# Substitutions in a minibinder against a Zunongwangia DUF5640 protein

The target was a DUF5640 domain-containing protein from Zunongwangia.

Target sequence: MKKLFFCLGILLFFLTTSCNSDDGYDADPDLETRRKWLVNENEWKFSGLNFIDVNESDPAIIANLEQQLKNSLEQNVYIFNEDGTGSLIARQNRYAFNFKVSETEITLTGGIQDVWNGYDIDNGALTFFTKGESYISGKNLSYAVRLTYK

Starting binder sequence: SDLERLLDALLFPFYRAVLFKGVEPDEALRRIRAAYRLSDEQFRRAVAYIREEVGDGIPIRIGQ

Co-folded model of the target and the binder:
């Protein structure tokens, strides 16, 4: 069903020309379509995370980091508007920003400054990766994590 | 209540400092005190609230 939603968006784009003979495969949508998907979702709610890398080998420390990251993100909601503005709602706070969508990243500026690399928008899910440092278990840990919003 | 909303609002900057910027928890709390110009009473309550919310996963030593 969600693949049909994306295919429908692509199909509407091609109705004025002709469909490619390869229309049966999952082609990446163009920037305008990806941007519309970002804006058309009313709210993007934090859904989960997966580590790409962590400079730690102790599973108990990694589990603590994961749980605390989840706790910190669990109430985050992103809203993207057609005019290029957006908001992060984080508990009792609202942070206004501007955004741009490129082929490789989504950039947020203003009240939140962030660069979302390797983003993908598919079947109502927004994913991207970010890097960070946490002070956890008495030490600084560096990590790369893939975040999912739905 | 207004106090409960204030205390809950401090979790985001605390988490951002500690988990994304690598700041030690006690230092994050001192920065929050300064940035929000918390009174002594407000700070004491903020420390207690944040300690309860984050649990043993992020130890806080202020007030121990």
């Amino acid at each position: 069903m969600k693949k049909l939603f994306f295919c429908l968006g692509i199909l509407l784009f091609f109705l004025t020309t002709s469909c490619n003979s390869d229309d049966g495969y999952d082609a990446d949508p163009d920037l305008e379509t990806r941007r519309k998907w970002l804006v058309n979702e009313n709210e993007w709610k934090f859904s989960g995370l997966n580590f790409i890398d962590v400079n730690e080998s102790d599973p108990a420390i990694i589990a603590n980091l994961e749980q605390q990251l989840k706790n910190s993100l669990e109430q985050n909601v992103y809203i993207f508007n057609e005019d290029g503005t957006g908001s992060l709602i984080a508990r009792q706070n609202r942070y206004a920003f501007n955004f741009k969508v490129s082929e490789t990243e989504i950039t947020l500026t203003g009240g939140i400054q962030d660069v979302w690399n390797g983003y993908d928008i598919d079947n109502g899910a927004l994913t991207f990766f970010t890097k960070g440092e946490s002070y956890i278990s008495g030490k600084n840990l560096s990590y790369a994590v893939r975040l999912t919003y739905k | 209540s207004d106090l409960e909303r204030l205390l809950d609002a401090l979790l985001f900057p605390f988490y951002r400092a500690v988990l994304f910027k690598g700041v030690e928890p006690d230092e994050a709390l001192r920065r929050i005190r300064a940035a929000y110009r918390l009174s002594d009473e407000q700070f004491r309550r903020a420390v207690a609230y944040i300690r309860e919310e984050v649990g043993d996963g992020i130890p806080i030593r202020i007030g121990q």

All structures and binding outcomes described here were computed rather than measured.

## p.Leu10Ala/p.Phe20Arg/p.Tyr49Phe

The p.Leu10Ala/p.Phe20Arg/p.Tyr49Phe mutant was predicted to associate far less readily than the starting binder, which remained the working design. No reliable binding arrangement emerged. Phe20, in the binder's first helix, had rested against target Leu69 and Leu73, a nonpolar surface that probably suited charged arginine poorly. Neither Leu10 (first helix) nor Tyr49 (third helix) had made steady target contact.

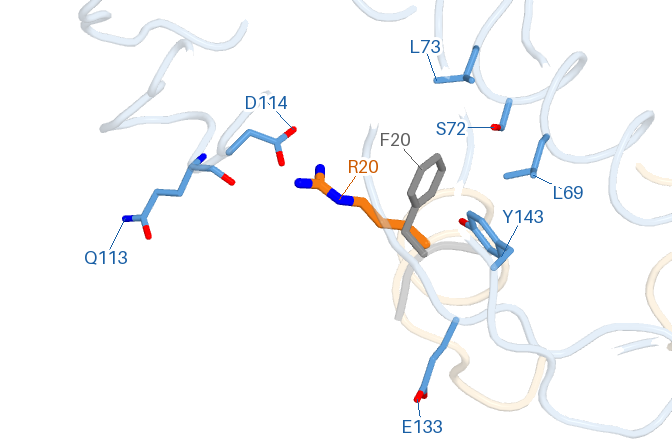
Close-up of p.Phe20Arg overlaid on the earlier pose near target Leu69, Leu73 and Glu133, with the old side chain gray, the new one orange and target residues blue. These views use one predicted model apiece and draw its polar contacts as dashes; the text goes by what most predictions agree on, which may be fewer bonds.

## p.Asp8His/p.Ile58Val

Applied to this binder, p.Asp8His/p.Ile58Val was predicted to be highly detrimental, leaving its placement uncertain. First-helix Asp8 had formed a salt bridge with target Arg91 and a hydrogen bond to Gln92, while loop residue Ile58 had leaned on target Gln68 and Ile136. Histidine lacks the negative charge and valine is shorter, so either could have contributed.

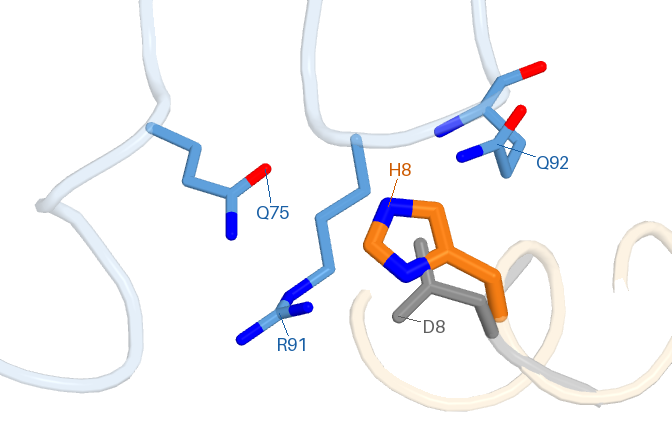
Overlay of p.Asp8His on the earlier pose, near target Arg91 and Gln92.

## p.Phe20Arg/p.Tyr49Phe

Following p.Phe20Arg/p.Tyr49Phe, the complex showed severely impaired predicted binding and no dependable pose. The alanine at binder position 10 had therefore not been needed for the earlier loss. Suspicion fell mainly on Arg20, which replaced a ring in direct contact with the target's leucines.

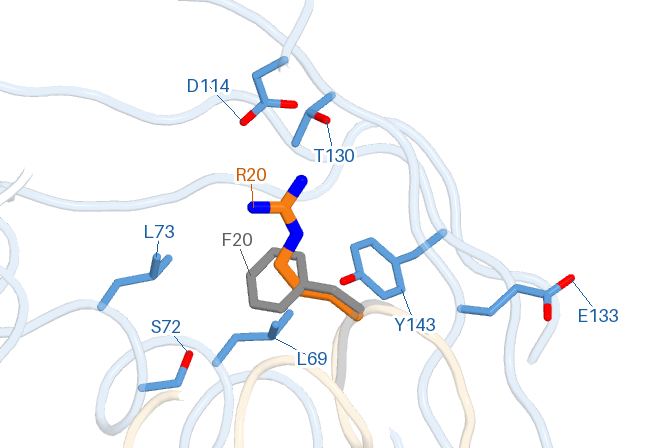
Overlay of p.Phe20Arg on the earlier pose, near target Leu69, Ser72 and Leu73.

## p.Leu11Gln/p.Leu19Met/p.Pro25Ala

With p.Leu11Gln/p.Leu19Met/p.Pro25Ala, recognition was expected to deteriorate sharply, and the binder could not be placed with confidence. In its first helix, Leu11 had lain against target Arg91, and Leu19 against Gln68 and Leu69. Second-helix Pro25 had touched target Tyr135. Three packing surfaces changed together, so no single cause could be assigned.

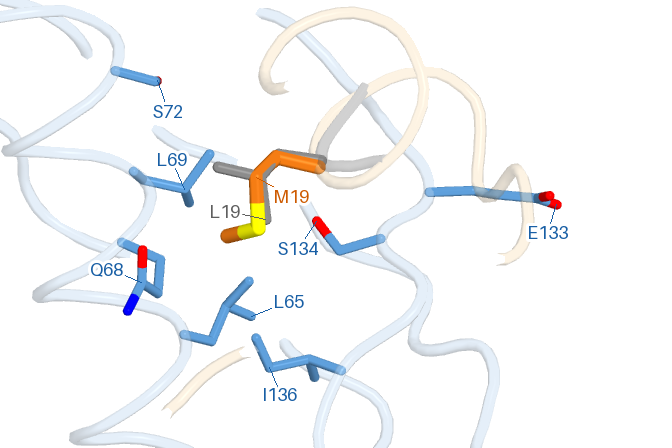
Overlay of p.Leu19Met on the earlier pose, near target Gln68, Leu69 and Ser134.

## p.Ala9Leu/p.Phe12Asn/p.Glu24Pro

The p.Ala9Leu/p.Phe12Asn/p.Glu24Pro mutant was predicted to associate much less readily than the working design, with no credible pose. First-helix Phe12 had covered target Leu88, Ala90 and Tyr95, a hydrophobic strand surface that small, polar asparagine was unlikely to fill. The substitutions also added bulk beside target Gln92 at position 9 and constrained the binder loop beside target Tyr135 at position 24.

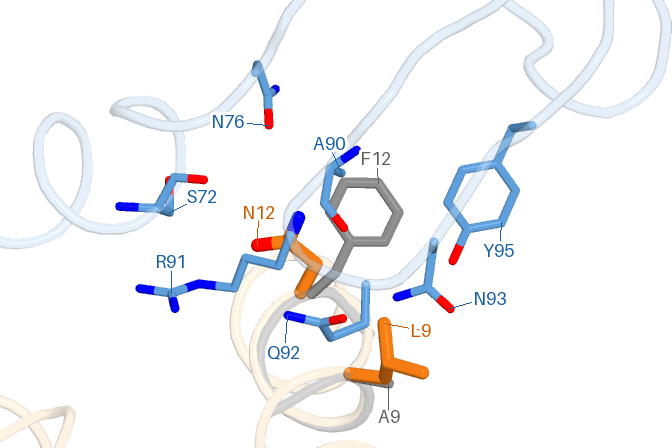
Overlay of p.Ala9Leu/p.Phe12Asn on the earlier pose, near target Ala90, Gln92 and Tyr95.

## p.Ala9Leu/p.Leu19Phe/p.Phe20Tyr

In this binder, p.Ala9Leu/p.Leu19Phe/p.Phe20Tyr was predicted to be very harmful to binding, and no pose could be trusted. All three side chains grew. Crowding was plausible, because the backbone at these positions had been close enough to hydrogen-bond to the target: Ala9 to Asn93, Leu19 to Ser134 and Tyr143, and Phe20 to Glu133.

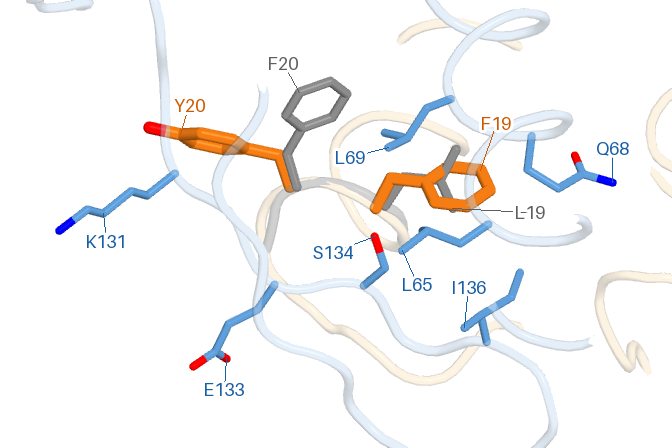
Overlay of p.Leu19Phe/p.Phe20Tyr on the earlier pose, near target Gln68, Leu69 and Glu133.

## p.Leu11Phe/p.Lys21Tyr

After p.Leu11Phe/p.Lys21Tyr, modelled binding was greatly impaired and the arrangement unresolved. A rigid ring may have fitted against target Arg91 less well than Leu11 had. Lys21, ending the binder's first helix, had bonded to target Glu133 backbone to backbone. Tyrosine could in principle do the same, so that contact offered no explanation.

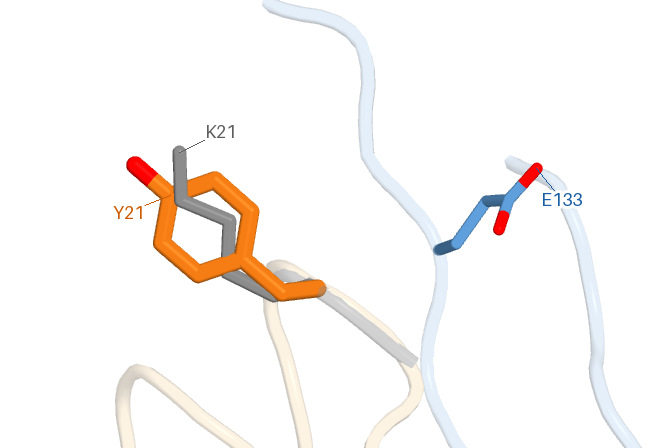
Overlay of p.Lys21Tyr on the earlier pose, near target Glu133.

## p.Phe20Tyr/p.Val23Ile

Recognition was expected to deteriorate greatly with p.Phe20Tyr/p.Val23Ile. Binder Tyr20 kept the backbone bond to target Glu133 and the contact with Leu69, but lost Leu73. Loop residue 23 only grazed target Tyr135 before and after. This suggested that even an added hydroxyl disturbed the ring's fit against the leucines, although that substitution was not isolated.

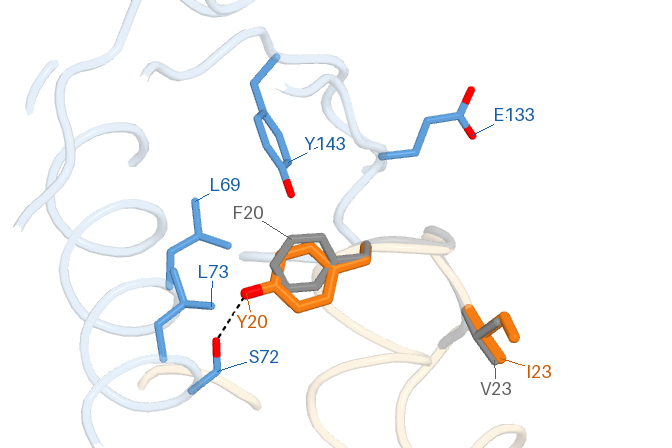
Close-up of p.Phe20Tyr/p.Val23Ile with target Leu69, Leu73 and Glu133.

## p.Tyr15His/p.Leu19His

The p.Tyr15His/p.Leu19His mutant was predicted to associate far less readily than the working design. First-helix residue 15 kept contact with target Ser72 but lost Asn71. Binder His19 hydrogen-bonded to target Gln68 and Ser134 but no longer rested on Leu69. Elsewhere, the backbone bonds from binder Val54 and Gly57 to target Gln68 and Asn64 disappeared. The new polar contacts apparently did not compensate.

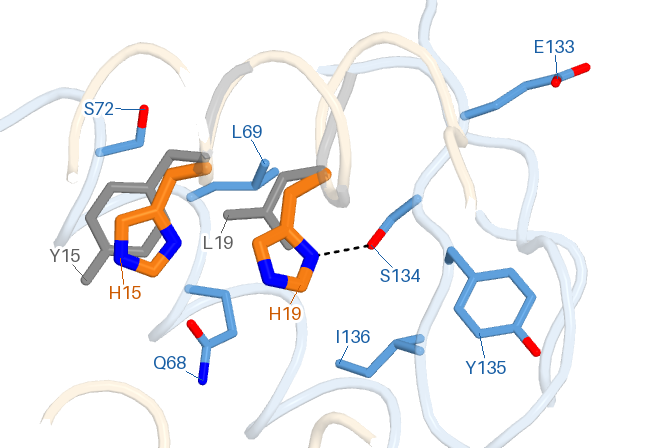
Close-up of p.Tyr15His/p.Leu19His with target Gln68, Leu69, Ser72 and Ser134.

## p.Phe12Leu/p.Leu19Ile

Applied to the working design, p.Phe12Leu/p.Leu19Ile was predicted to be strongly detrimental. Binder Leu12 reached target Tyr95 but not Leu88 or Ala90. Ile19 retained its packing but lost the backbone bond to target Ser134. Binder Asp8 and Ala9 exchanged hydrogen-bond partners, and Arg16 gained a bond to target Gln113. Both substitutions preserved hydrophobicity, suggesting that shape mattered as well.

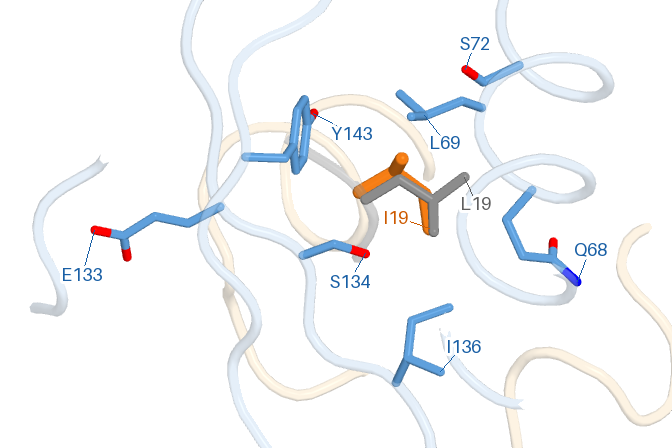
Close-up of p.Leu19Ile with target Gln68, Leu69, Ser134 and Tyr143.

## p.Gln42Glu/p.Tyr49Phe/p.Pro59Glu

Following p.Gln42Glu/p.Tyr49Phe/p.Pro59Glu, the complex showed improved predicted binding, and this mutant became the working design. Positions 42 and 49 in the third helix and 59 in the subsequent loop made no steady target contact before or after. Elsewhere, binder Phe12 gained target Ile112, and Arg16 bonded to the backbone of target Gln113. Asp8 lost its hydrogen bond to target Gln92, and Ala9 its hold on Gln92 and Asn93.

The benefit was presumably indirect and could not be credited to one substitution. The tolerance of Phe49 strengthened the case against Arg20 in the earlier mutants.

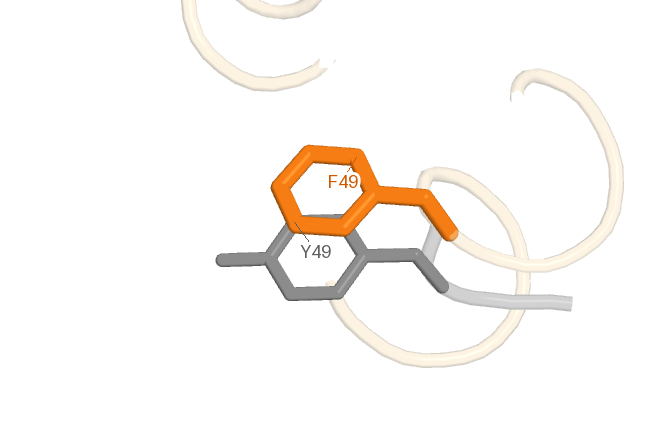
Close-up of p.Tyr49Phe, with no target residue near enough to be drawn.

## p.Phe20Tyr/p.Gly22Tyr/p.Val23Glu

With p.Phe20Tyr/p.Gly22Tyr/p.Val23Glu, recognition was expected to deteriorate severely, and no reliable pose remained. Binder Gly22, in the loop after the first helix, had made backbone hydrogen bonds to target Glu133 and Asn140. Glycine permits turns that other residues resist, so tyrosine may have distorted this loop. The hydroxyl at position 20 and the charge at 23 could also have contributed.

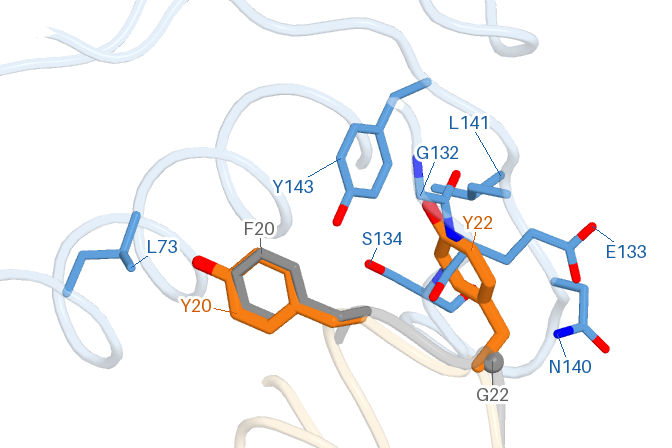
Overlay of p.Phe20Tyr/p.Gly22Tyr on the earlier pose, near target Leu73, Glu133 and Asn140.

## p.Leu11Val/p.Phe20Leu/p.Lys21Arg

The p.Leu11Val/p.Phe20Leu/p.Lys21Arg mutant was predicted to associate far less readily than the working design, and it adopted a different pose. Binder Val11 merely brushed target Lys131, Leu20 lay against target Phe129 and Arg146, and Arg21 formed salt bridges with target Asp28 and Asp120. The smaller side chains at 11 and 20 may have failed to secure the original site.

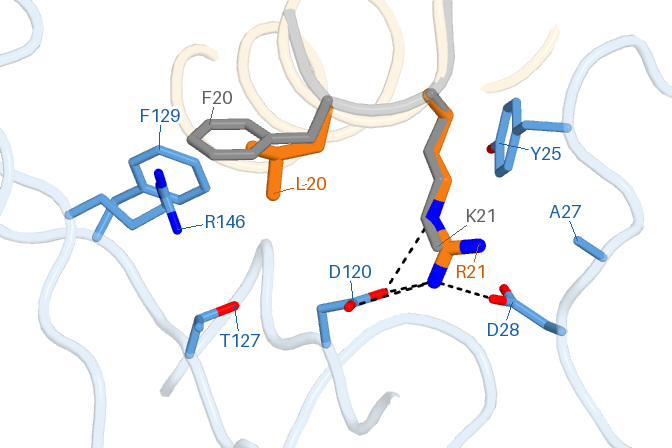
Close-up of p.Phe20Leu/p.Lys21Arg near target Asp28, Asp120, Phe129 and Arg146, with the old binder overlaid on the new pose.

## p.Tyr15Gln/p.Glu24Asp/p.Ile58Gln

In the working design, p.Tyr15Gln/p.Glu24Asp/p.Ile58Gln was predicted to be detrimental. Binder Gln15 touched target Ser72 as tyrosine had. The shorter Asp24 scarcely reached target Tyr135, and Gln58 replaced packing against target Gln68 with a hydrogen bond. Reduced packing in the two loops was a plausible cause.

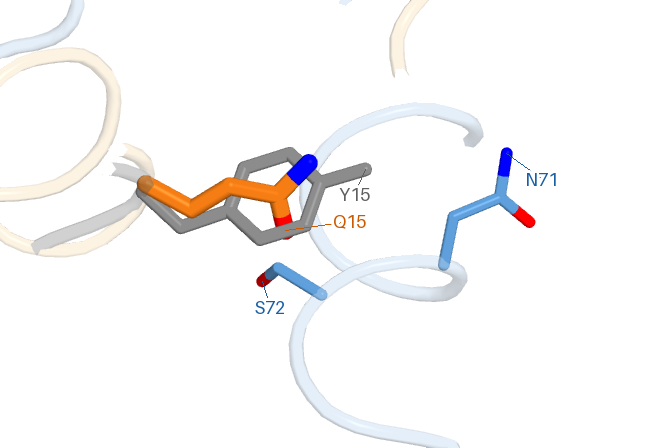
Close-up of p.Tyr15Gln near target Asn71 and Ser72, with the old binder overlaid on the new pose.

## p.Ala9Asp/p.Arg16Gln/p.Val54Phe

After p.Ala9Asp/p.Arg16Gln/p.Val54Phe, the complex showed impaired predicted binding. Binder Asp9 gained a hydrogen bond to target Asn93, but first-helix Gln16 kept neither arginine's bond to target Gln113 nor its salt bridge with Asp114. In the third helix, bulky Phe54 lost valine's backbone bond to target Gln68. These losses may together have outweighed the gain.

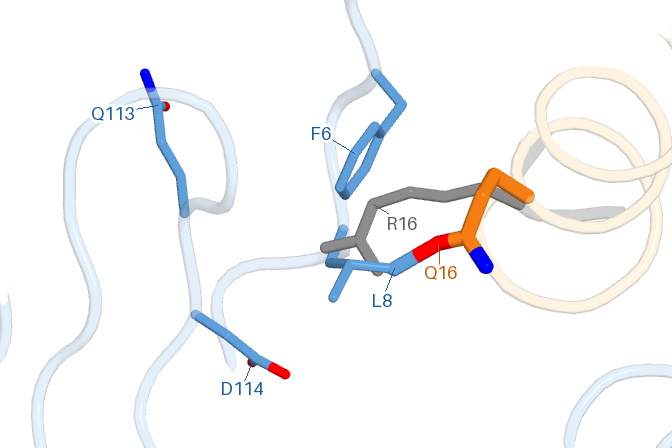
Close-up of p.Arg16Gln with target Gln113 and Asp114.

## p.Tyr15Gln/p.Ala35Glu

Recognition was expected to improve with p.Tyr15Gln/p.Ala35Glu, and this mutant became the working design. Binder Gln15 maintained the contact with target Ser72, while second-helix position 35 still had no steady partner. Binder Arg16 lost its links to target Gln113 and Asp114, so these were apparently dispensable. The contacts did not explain the gain, but the result pointed to Asp24 or Gln58 as the trouble in the earlier Gln15 mutant.

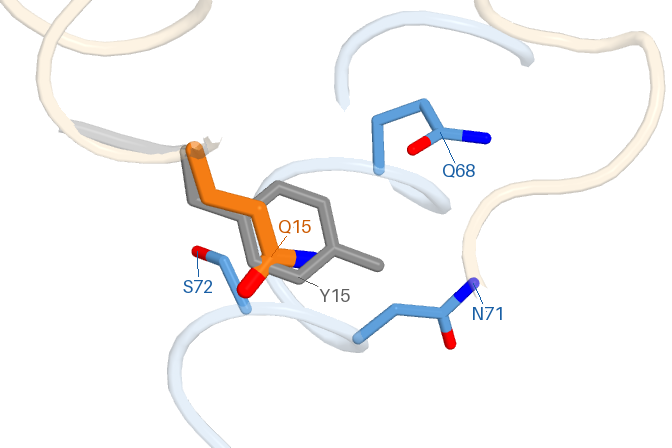
Close-up of p.Tyr15Gln with target Gln68, Asn71 and Ser72.

## p.Phe12Ile/p.Phe20Glu/p.Glu24Met

The p.Phe12Ile/p.Phe20Glu/p.Glu24Met mutant was predicted to associate much less readily than the working design and could not be positioned reliably. Isoleucine probably covered less of target Leu88, Ala90, Tyr95 and Ile112 than Phe12 had, while Glu20 would have brought a charge to target Leu69 and Leu73. The effect of Met24, at the contact with target Tyr135, could not be separated.

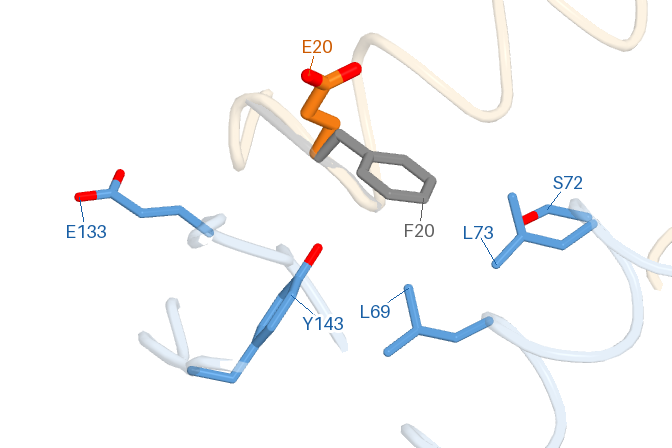
Overlay of p.Phe20Glu on the earlier pose, near target Leu69, Leu73 and Glu133.

## p.Phe12Asn/p.Gln15Leu/p.Phe20Asp

Applied to this binder, p.Phe12Asn/p.Gln15Leu/p.Phe20Asp was predicted to be severely detrimental, with no convincing pose. Both rings gave way to short, polar side chains, presumably leaving the target's two hydrophobic patches poorly covered. Little could therefore be learned about binder Leu15 opposite target Ser72.

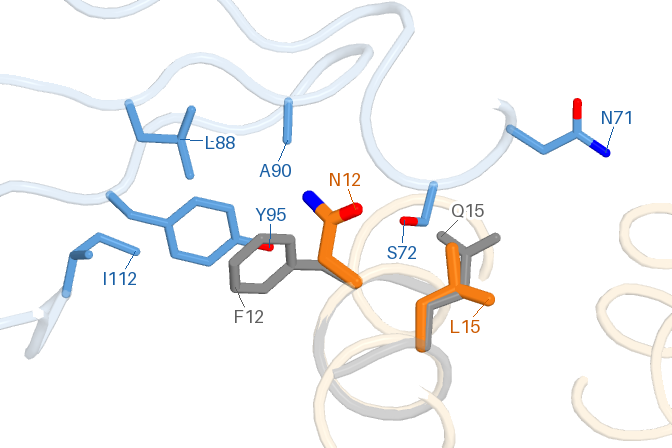
Overlay of p.Phe12Asn/p.Gln15Leu on the earlier pose, near target Ser72, Leu88, Tyr95 and Ile112.

## p.Leu11Val/p.Phe12Leu/p.Ile58Ala

Following p.Leu11Val/p.Phe12Leu/p.Ile58Ala, modelled binding was greatly impaired and the pose indeterminate. Each substitution shrank a packing side chain: residue 11 against target Arg91, residue 12 against the target patch around Tyr95, and residue 58 against target Gln68. Although all stayed nonpolar, together they probably left too little contact surface.

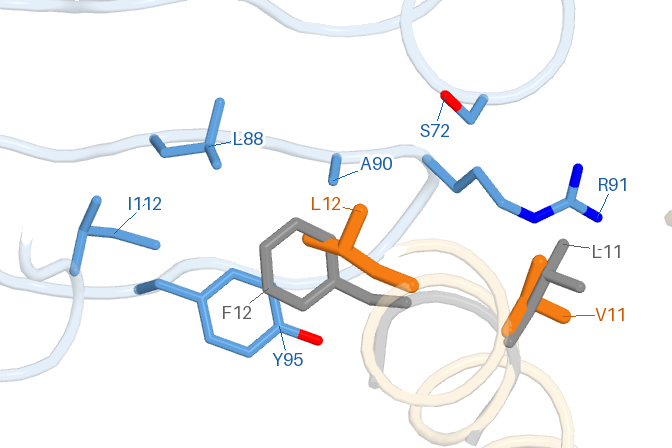
Overlay of p.Leu11Val/p.Phe12Leu on the earlier pose, near target Leu88, Arg91 and Tyr95.

## The final design and the target's preferences

The best design carried p.Tyr15Gln/p.Ala35Glu/p.Gln42Glu/p.Tyr49Phe/p.Pro59Glu. It had a confidently modelled interface and was predicted to bind better than the starting binder.

Final binder sequence: SDLERLLDALLFPFQRAVLFKGVEPDEALRRIRAEYRLSDEEFRRAVAFIREEVGDGIEIRIGQ

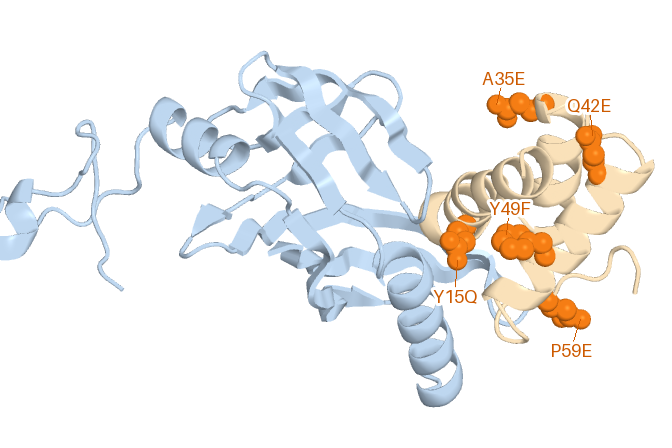
The whole final complex, with the target pale blue, the binder pale orange and the side chains differing from the start shown as orange spheres.

The predictions favored two phenylalanines on the binder's first helix: Phe12 against target Leu88, Ala90, Tyr95 and Ile112, and Phe20 against target Leu69 and Leu73. They also favored Leu19 beside target Gln68. Every mutant altering one of these fared far worse, although no substitution was tested alone.

Target Arg91 was met by nonpolar binder Leu11 and by salt bridges from Asp8 and Glu53. Binder residues 18 to 22, ending in glycine, made backbone hydrogen bonds to target Glu133, Ser134, Tyr135, Asn140 and Tyr143. Binder Glu24 and Pro25 flanked target Tyr135, while Val54, Gly57 and nonpolar Ile58 held the target helix at Asn64 and Gln68.

Overall, the predictions favored preserving these contacts and making substitutions around them, such as glutamine at position 15 and glutamates away from the interface. They disfavored shrinking either phenylalanine or making it polar, reshaping the leucines or the glycine loop, and trading close packing for extra hydrogen bonds.